The target is a MORN repeat-containing protein from Moraxella bovoculi.

Target sequence: MLAGAVHAKELPERFNELIRTDEGCYLNNSFPKPKETASWTGGCVDGWADGFGVMRWHSDGVLTETYVGEYKKGRINGVGQYTW

Starting antibody Fv, with heavy (HC) and light (LC) chains each numbered sequentially: VH: EVQLVQSGPELKKPGASVKVSCKASGYTFTSYYMNWVRQAPGQGLEWMGWINTDSGEPTYADDFKGRFVFSLDTSVSTAYLQISSLKAEDTAVYYCERVSPSSNWGQGTLVTVSS VL: DIQVTQSPSSLSASVGDRVTITCITSTDEYSDINWYQQKPGKVPKLLISGAYILHPGVPSRFSGSGSGTDFTLTISSLQPEDVATYYCLQSYVGIFTFGQGTKVEIK

Predicted structure:
């Protein structure tokens, strides 16, 4: 069984703290917020945000945070520019 | 300016209950989860859990499922921690902390439980 | 059961020394690390988030690095005002776990 579907189906019941970006990538969210959404310009590997890009978080439709840099396995990987 | 102001110190006997308050100001209260963190005297920090301030739904770390209850009064932008059936080992400073990239902690509330 | 092991538990160093604090997580999958400073008698303060991101207003002598399960907080040149206990916080899908803390003193 090769599927990233297995990874996605194994996620905890606390999915409301786990962000799936508008493009369909998951990320680890250390600062979850009610009604939060995210967009990611980088890649997805095995269902997770991966590579270089721009991550933008919105709360209730309002942009709240931006990160420019690398993600690996759905988390920040290396030095980048974080704005909030 | 974001501020979290906690209620004052409490001295309790074993078996009693305590309710710690954390009043928030300077931001939209329902837009950020609230953490609760414990620090026993001379010990490290322990994450107790958080509460979704929009829905009121709490999440507890495993060691804090039971006697510890998180609640809210959004009309006064206040989060609460209630501890029932107090034990001597509950003696600690209890912090509220806004879940955000910013560093926003309450000043802490010392709860002392002694005979 | 998620565990975070922080080392050393305490250290004593001279002003100007390079100080390194290590945090080892029980799993590398989807974990993230924040670093906090707690000065004596004060509330904790966030220094670094996402293992690497220096919080605004934090001196540039502080840096974070690491990957997998091994994460490091470095103070390049220890100053008297850096006397504090330092904590890492592991974040994994809505579960947070603090390390045991590292007490830093000036000798």
């Amino acid at each position: 069984m090769l599927a990233g579907a297995v990874h996605a189906k194994e996620l905890p019941e606390r999915f409301n703290e786990l962000i799936r970006t508008d493009e369909g990538c998951y990320l680890n969210n250390s600062f979850p917020k009610p009604k939060e959404t995210a967009s990611w310009t980088g890649g997805c590997v095995d269902g997770w945000a991966d590579g270089f890009g721009v991550m933008r978080w919105h709360s209730d439709g309002v942009l709240t945070e931006t990160y420019v840099g690398e993600y690996k396995k759905g988390r920040i990987n290396g030095v980048g520019q974080y704005t909030w | 300016e974001v501020q979290l102001v906690q209620s004052g110190p409490e001295l309790k006997k074993p078996g009693a209950s305590v309710k710690v308050s954390c009043k928030a100001s300077g931001y939209t209260f329902t837009s950020y989860y609230m953490n609760w963190v414990r620090q026993a005297p001379g010990q490290g920090l322990e994450w107790m859990g958080w509460i979704n301030t929009d829905s009121g739904e709490p999440t507890y770390a495993d060691d804090f499922k039971g006697r510890f209850v998180f609640s809210l009064d959004t009309s006064v932008s206040t989060a609460y921690l209630q501890i029932s059936s107090l034990k001597a080992e509950d003696t600690a400073v209890y912090y509220c902390e806004r879940v955000s990239p910013s560093s926003n902690w309450g000043q802490g509330t010392l709860v002392t439980v002694s005979s | 059961d998620i565990q975070v092991t922080q080392s050393p538990s305490s250290l004593s160093a001279s002003v100007g020394d390079r100080v390194t604090i290590t945090c080892i997580t029980s799993t590398d999958e989807y974990s993230d690390i924040n670093w906090y400073q707690q000065k004596p008698g004060k509330v904790p303060k966030l220094l670094i988030s996402g293992a690497y991101i220096l919080h605004p207003g934090v001196p540039s002598r502080f840096s974070g690095s690491g990957s997998g399960t091994d994460f490091t907080l470095t103070i390049s040149s220890l100053q008297p005002e850096d006397v504090a206990t330092y904590y890492c916080l592991q974040s994994y899908v809505g579960i947070f776990t603090f390390g045991q803390g590292t007490k830093v003193e000036i000798k």

Nothing here is measured in the lab: the structures and all effects on binding are computed predictions.

The first mutant is HC Pro101Arg/LC Glu29Trp. Pro101, in CDR-H3, rests against target Phe31, Glu65, Tyr82 and Trp84, while Glu29, in CDR-L1, only grazes target Arg75. The pair is predicted to improve binding and becomes the parent sequence. Arg101 keeps the aromatic contacts, forms a salt bridge with Glu65 and hydrogen-bonds to Tyr82, whereas Trp29 finds no stable partner. Arginine plausibly suits an acid surrounded by rings, though either mutation could be responsible.

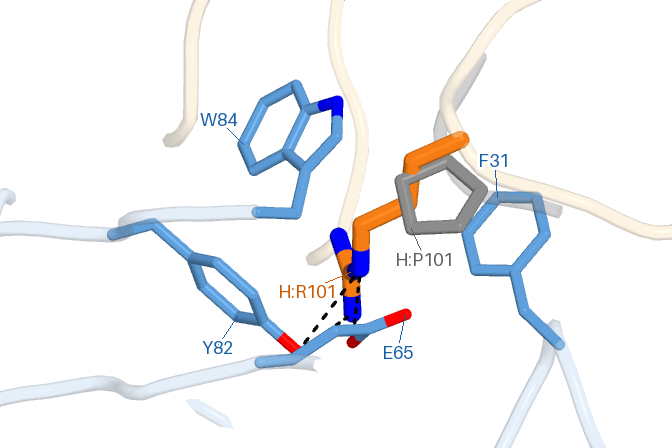
HC Pro101Arg beside target Phe31, Glu65, Tyr82 and Trp84, with the old side chain gray, the new one orange and the target blue. Dashes in these pictures mark polar contacts in a single prediction; the text goes by what most predictions agree on, which may be fewer bonds.

HC Arg101His replaces that salt-bridging arginine. Computed binding is essentially unchanged, so the parent sequence stands. Histidine hydrogen-bonds to target Glu65 and Tyr82 and still lies against Phe31, which suggests that a full positive charge is optional.

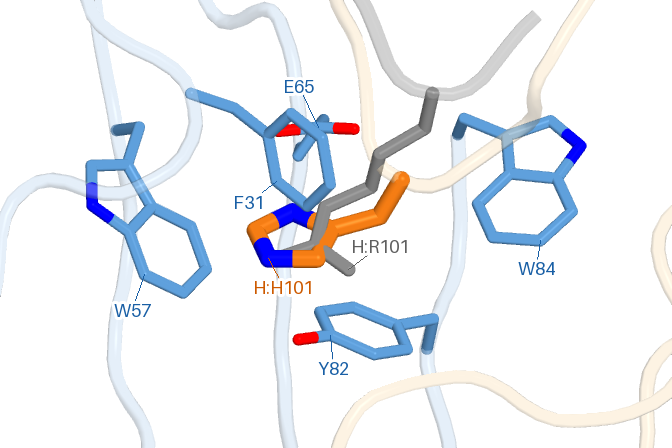
HC Arg101His with target Phe31, Trp57, Glu65, Tyr82 and Trp84.

LC Tyr52Thr shrinks a CDR-L2 residue that lies along the target loop from Ile76 to Val79. The predicted effect is neutral, and tyrosine stays. Threonine hydrogen-bonds to the backbone of target Gly78, perhaps making up for the lost packing.

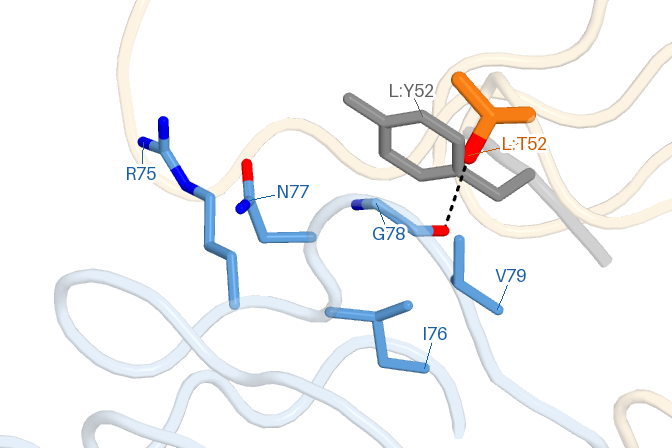
LC Tyr52Thr with target Arg75 through Val79.

HC Arg101Tyr/LC Tyr52Leu changes both sites, the arginine at target Glu65 and the tyrosine along the loop. This is predicted to weaken binding and is dropped. Tyr101 hydrogen-bonds to target Tyr82 but has no polar bond to Glu65, and Leu52 touches only Asn77. Leucine may suffer from offering neither the ring's coverage nor threonine's hydrogen bond, but the two effects cannot be separated.

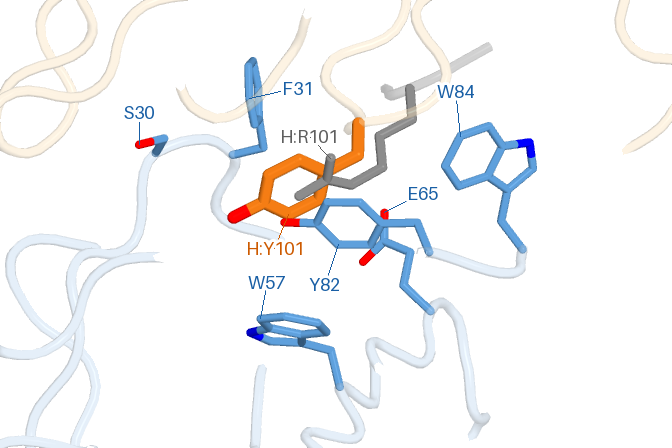
HC Arg101Tyr with target Ser30, Phe31, Trp57, Glu65, Tyr82 and Trp84.

HC Arg101Val removes the side chain that bonds to target Glu65 and Tyr82. Computed binding holds level, and arginine is retained. Valine simply nestles against target Phe31, Glu65, Tyr82 and Trp84, so nonpolar packing seems able to stand in for the salt bridge.

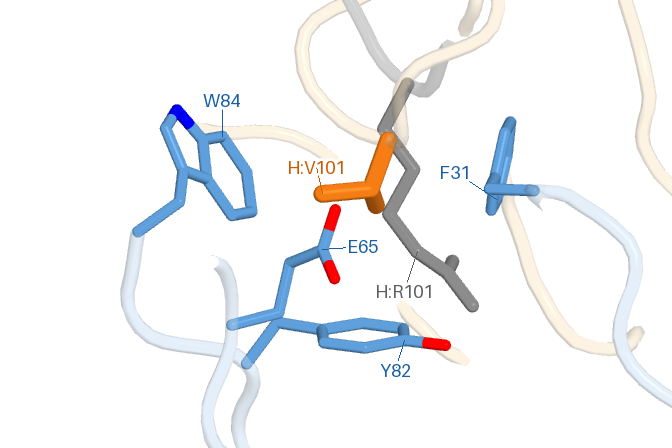
HC Arg101Val with target Phe31, Glu65, Tyr82 and Trp84.

LC Tyr30Trp enlarges a CDR-L1 residue that contacts target Pro12, hydrogen-bonds to Trp48 and bonds through its backbone to Asn28. Binding is predicted to stay about the same, and the mutation is left out. Tryptophan extends to target Glu10 and Leu11 but loses the bond to Trp48, possibly an even trade.

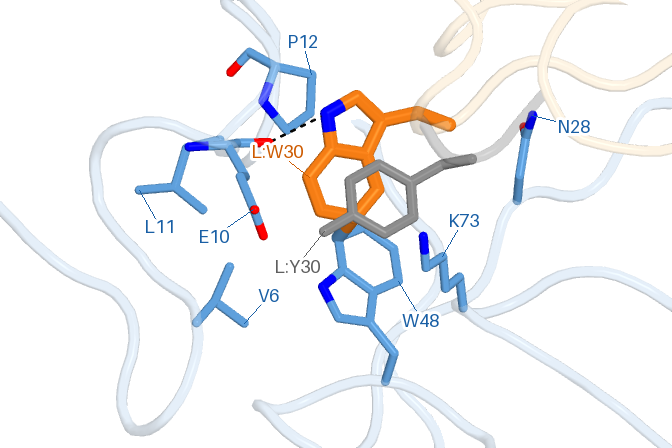
LC Tyr30Trp with target Glu10, Leu11, Pro12, Asn28 and Trp48.

In HC Thr59Ala/Arg101Glu, the CDR-H2 threonine hardly reaches target Arg14, while the arginine pairs with Glu65. Computed binding goes down, so neither mutation is kept. Ala59 is just as peripheral. Glu101 forms a salt bridge with target Lys33, but sits near the like-charged Glu65 and packs only against Phe31. Repulsion and lost packing are the likely causes, although the glutamate is not tested alone.

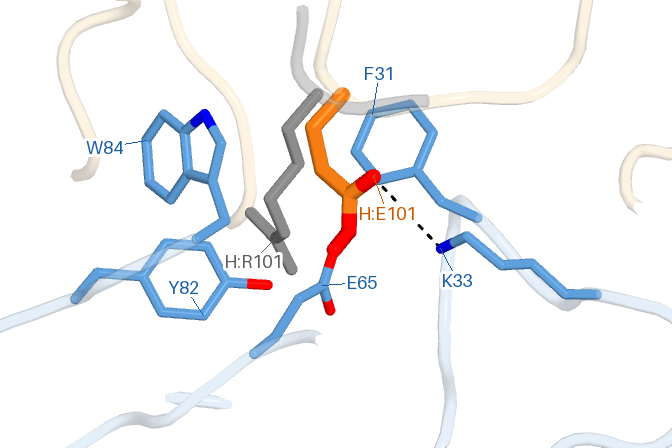
HC Arg101Glu with target Phe31, Lys33, Glu65, Tyr82 and Trp84.

LC Tyr30Arg/Ser31Leu alters the tyrosine at target Pro12 and Trp48, along with a serine whose backbone bonds to Arg75. The predicted effect is negligible, and the parent sequence is unchanged. Arg30 gains a salt bridge with target Glu10 and still leans on Trp48. The backbone bonds to Asn28 and Arg75 both survive, which may explain the tolerance, since they need no particular side chain.

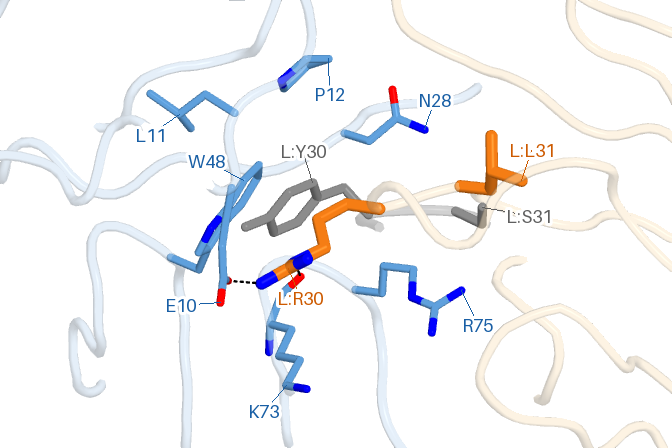
LC Tyr30Arg/Ser31Leu with target Glu10, Pro12, Asn28, Trp48, Lys73 and Arg75.

Next is HC Asn52Ile/LC Ile53Asn. The CDR-H2 asparagine skims target Pro34, and the CDR-L2 isoleucine sits against Tyr82 and Trp84. Together the mutations are predicted to strengthen binding, and both enter the parent sequence. Ile52 remains marginal, but Asn53 hydrogen-bonds to target Tyr67 and the Gly80 backbone while contacting Val79 and Tyr82. An amide can satisfy polar groups that isoleucine cannot, making it the likelier contributor. The pose also shifts, however, so the gain may not be purely local.

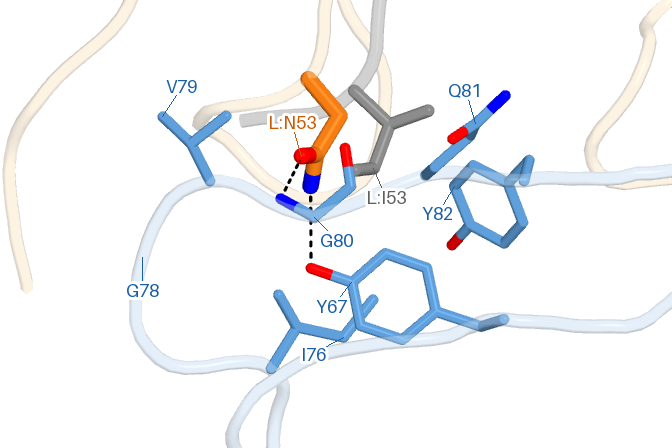
LC Ile53Asn with target Tyr67, Val79, Gly80 and Tyr82.

LC Asp32Gln/Ser91Gln lengthens two residues that lie against target Ser30 and Phe31. Asp32, in CDR-L1, also hydrogen-bonds to Asn28, and Ser91, in CDR-L3, bonds through its backbone to Ser30. Computed binding drops sharply, and the mutant is discarded. Both glutamines still touch target Ser30, with Gln91 bonding to its backbone, but the Asn28 bond disappears and neither packs against Phe31. Longer side chains probably fit this spot poorly.

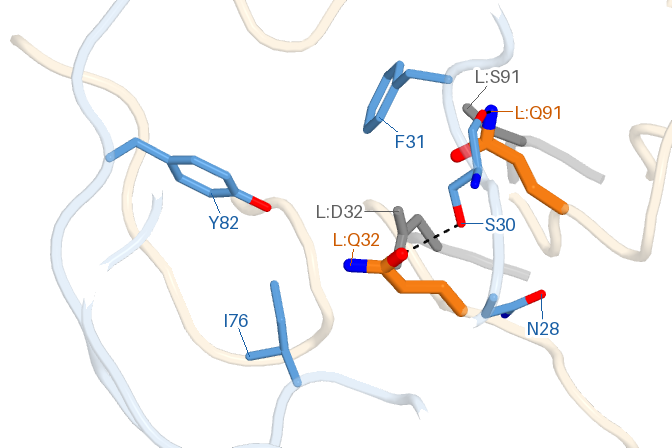
LC Asp32Gln/Ser91Gln with target Asn28, Ser30 and Phe31.

HC Ser100Ala/LC Tyr30Ser trims a CDR-H3 serine that only brushes target Phe31 and Glu65, and the tyrosine now resting on Asn28 and Trp48. Predicted binding hardly moves, and neither is adopted. Ala100 stays on the fringe, while the new LC serine hydrogen-bonds to target Ser30. A ring appears dispensable at LC position 30.

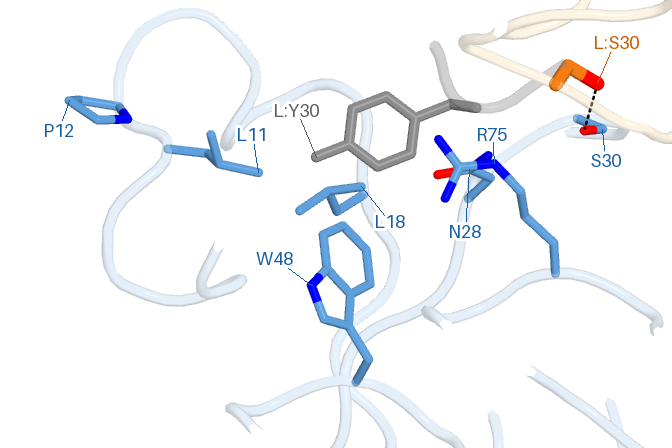
LC Tyr30Ser with target Asn28, Ser30 and Trp48.

HC Arg101Pro/LC Tyr52Phe restores the original proline in place of the arginine bonded to target Glu65, and removes the hydroxyl from the tyrosine along Ile76 to Val79. This is predicted to impair binding severely, so the parent sequence stays. Phe52 keeps the same contacts. Pro101 packs against the target's aromatic cluster but loses both the salt bridge and a backbone hydrogen bond to Glu65. Since valine was tolerated earlier, proline's rigidity and missing backbone NH may matter more than charge, though Phe52 could share the blame.

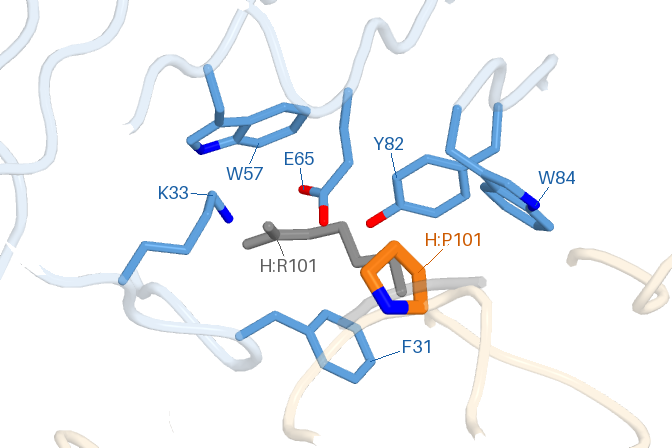
HC Arg101Pro with target Phe31, Lys33, Trp57, Glu65, Tyr82 and Trp84.

LC Asp32Glu/Gly50Asn extends the aspartate bonded to target Asn28 and adds a side chain to a CDR-L2 glycine that barely meets Ile76. The predicted effect is negative, and both are set aside. Asn50 contacts target Ile76 and hydrogen-bonds to Tyr82, but Glu32 loses Asn28 and Phe31, as glutamine did. With the charge preserved, length looks like the problem at position 32, although Asn50 may contribute.

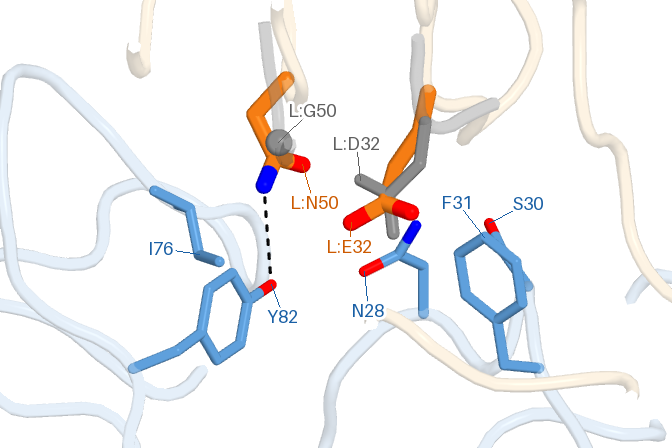
LC Asp32Glu/Gly50Asn with target Asn28, Ser30, Phe31, Ile76 and Tyr82.

LC Ser91Asp changes only the serine beside target Ser30 and Phe31. Computed binding goes up, and this becomes the parent sequence. Aspartate hydrogen-bonds to both target Asn28 and Ser30, and the pose shifts, bringing HC Tyr32 into a hydrogen bond with target Lys33. A short hydrogen-bond acceptor seems well matched to this polar loop.

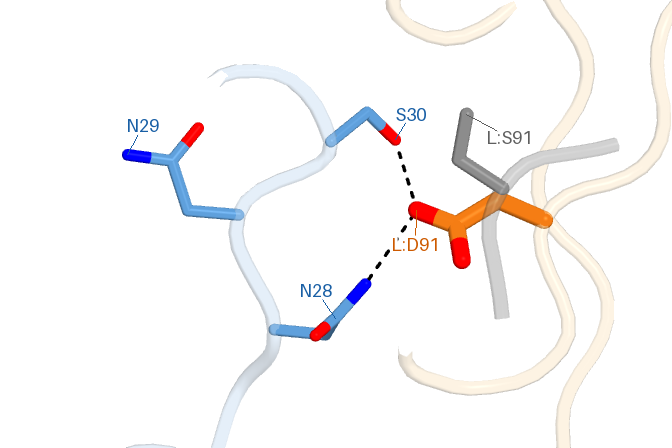
LC Ser91Asp with target Asn28, Asn29 and Ser30, the old binder overlaid on the new pose.

LC Tyr52Phe/Phe96Tyr removes the hydroxyl from the ring along target Ile76 to Val79 and adds one to the CDR-L3 ring against Ser30. Binding is predicted to weaken, and the pair is not kept. Phe52 again preserves its contacts and Tyr96 bonds to the target Ser30 backbone, so the local contacts do not explain the decline. Farther off, CDR-L1 loses packing against target Leu18, Asn28 and Arg75.

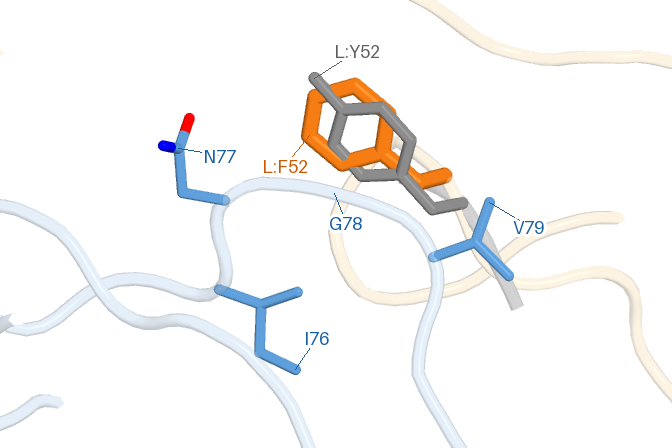
LC Tyr52Phe with target Ile76, Asn77, Gly78 and Val79.

The best design carries HC Asn52Ile/Pro101Arg and LC Glu29Trp/Ile53Asn/Ser91Asp. It is predicted to bind far better than the start, with a confidently modelled interface.

Final sequence: VH: EVQLVQSGPELKKPGASVKVSCKASGYTFTSYYMNWVRQAPGQGLEWMGWIITDSGEPTYADDFKGRFVFSLDTSVSTAYLQISSLKAEDTAVYYCERVSRSSNWGQGTLVTVSS VL: DIQVTQSPSSLSASVGDRVTITCITSTDWYSDINWYQQKPGKVPKLLISGAYNLHPGVPSRFSGSGSGTDFTLTISSLQPEDVATYYCLQDYVGIFTFGQGTKVEIK

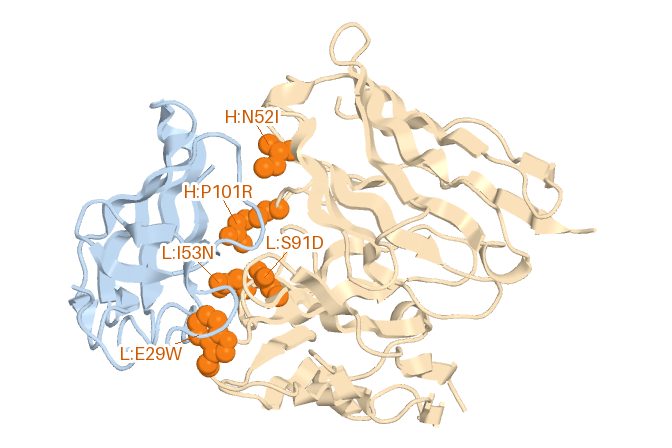
The final complex, with the target pale blue, the binder pale orange and the mutated side chains as orange spheres.

The predictions favor a binder that surrounds the target loop from Asn28 to Lys35. Target Asn28 and Ser30 suit short polar partners, here aspartate at LC 91, with the original aspartate retained at LC 32. Target Pro32 to Pro34 is covered by HC Tyr32, Tyr33 and Trp50, which were never varied. The patch of target Phe31, Glu65, Tyr82 and Trp84 takes arginine at HC 101, with histidine or valine comparable where tested.

In CDR-L2, the predictions favor asparagine at LC 53 for target Tyr67 and Gly80, and tyrosine or threonine at LC 52 along the neighboring loop. LC Trp29 ends up against target Pro12, Phe15, Leu18 and Trp48, while LC 30 accepts varied side chains.

The choices to avoid, all inferred from paired mutations, are chiefly glutamate or proline at HC 101, longer side chains at LC 32 and glutamine at LC 91. Tyrosine at HC 101, leucine or phenylalanine at LC 52, asparagine at LC 50 and tyrosine at LC 96 also appear only in mutants with weaker predicted binding.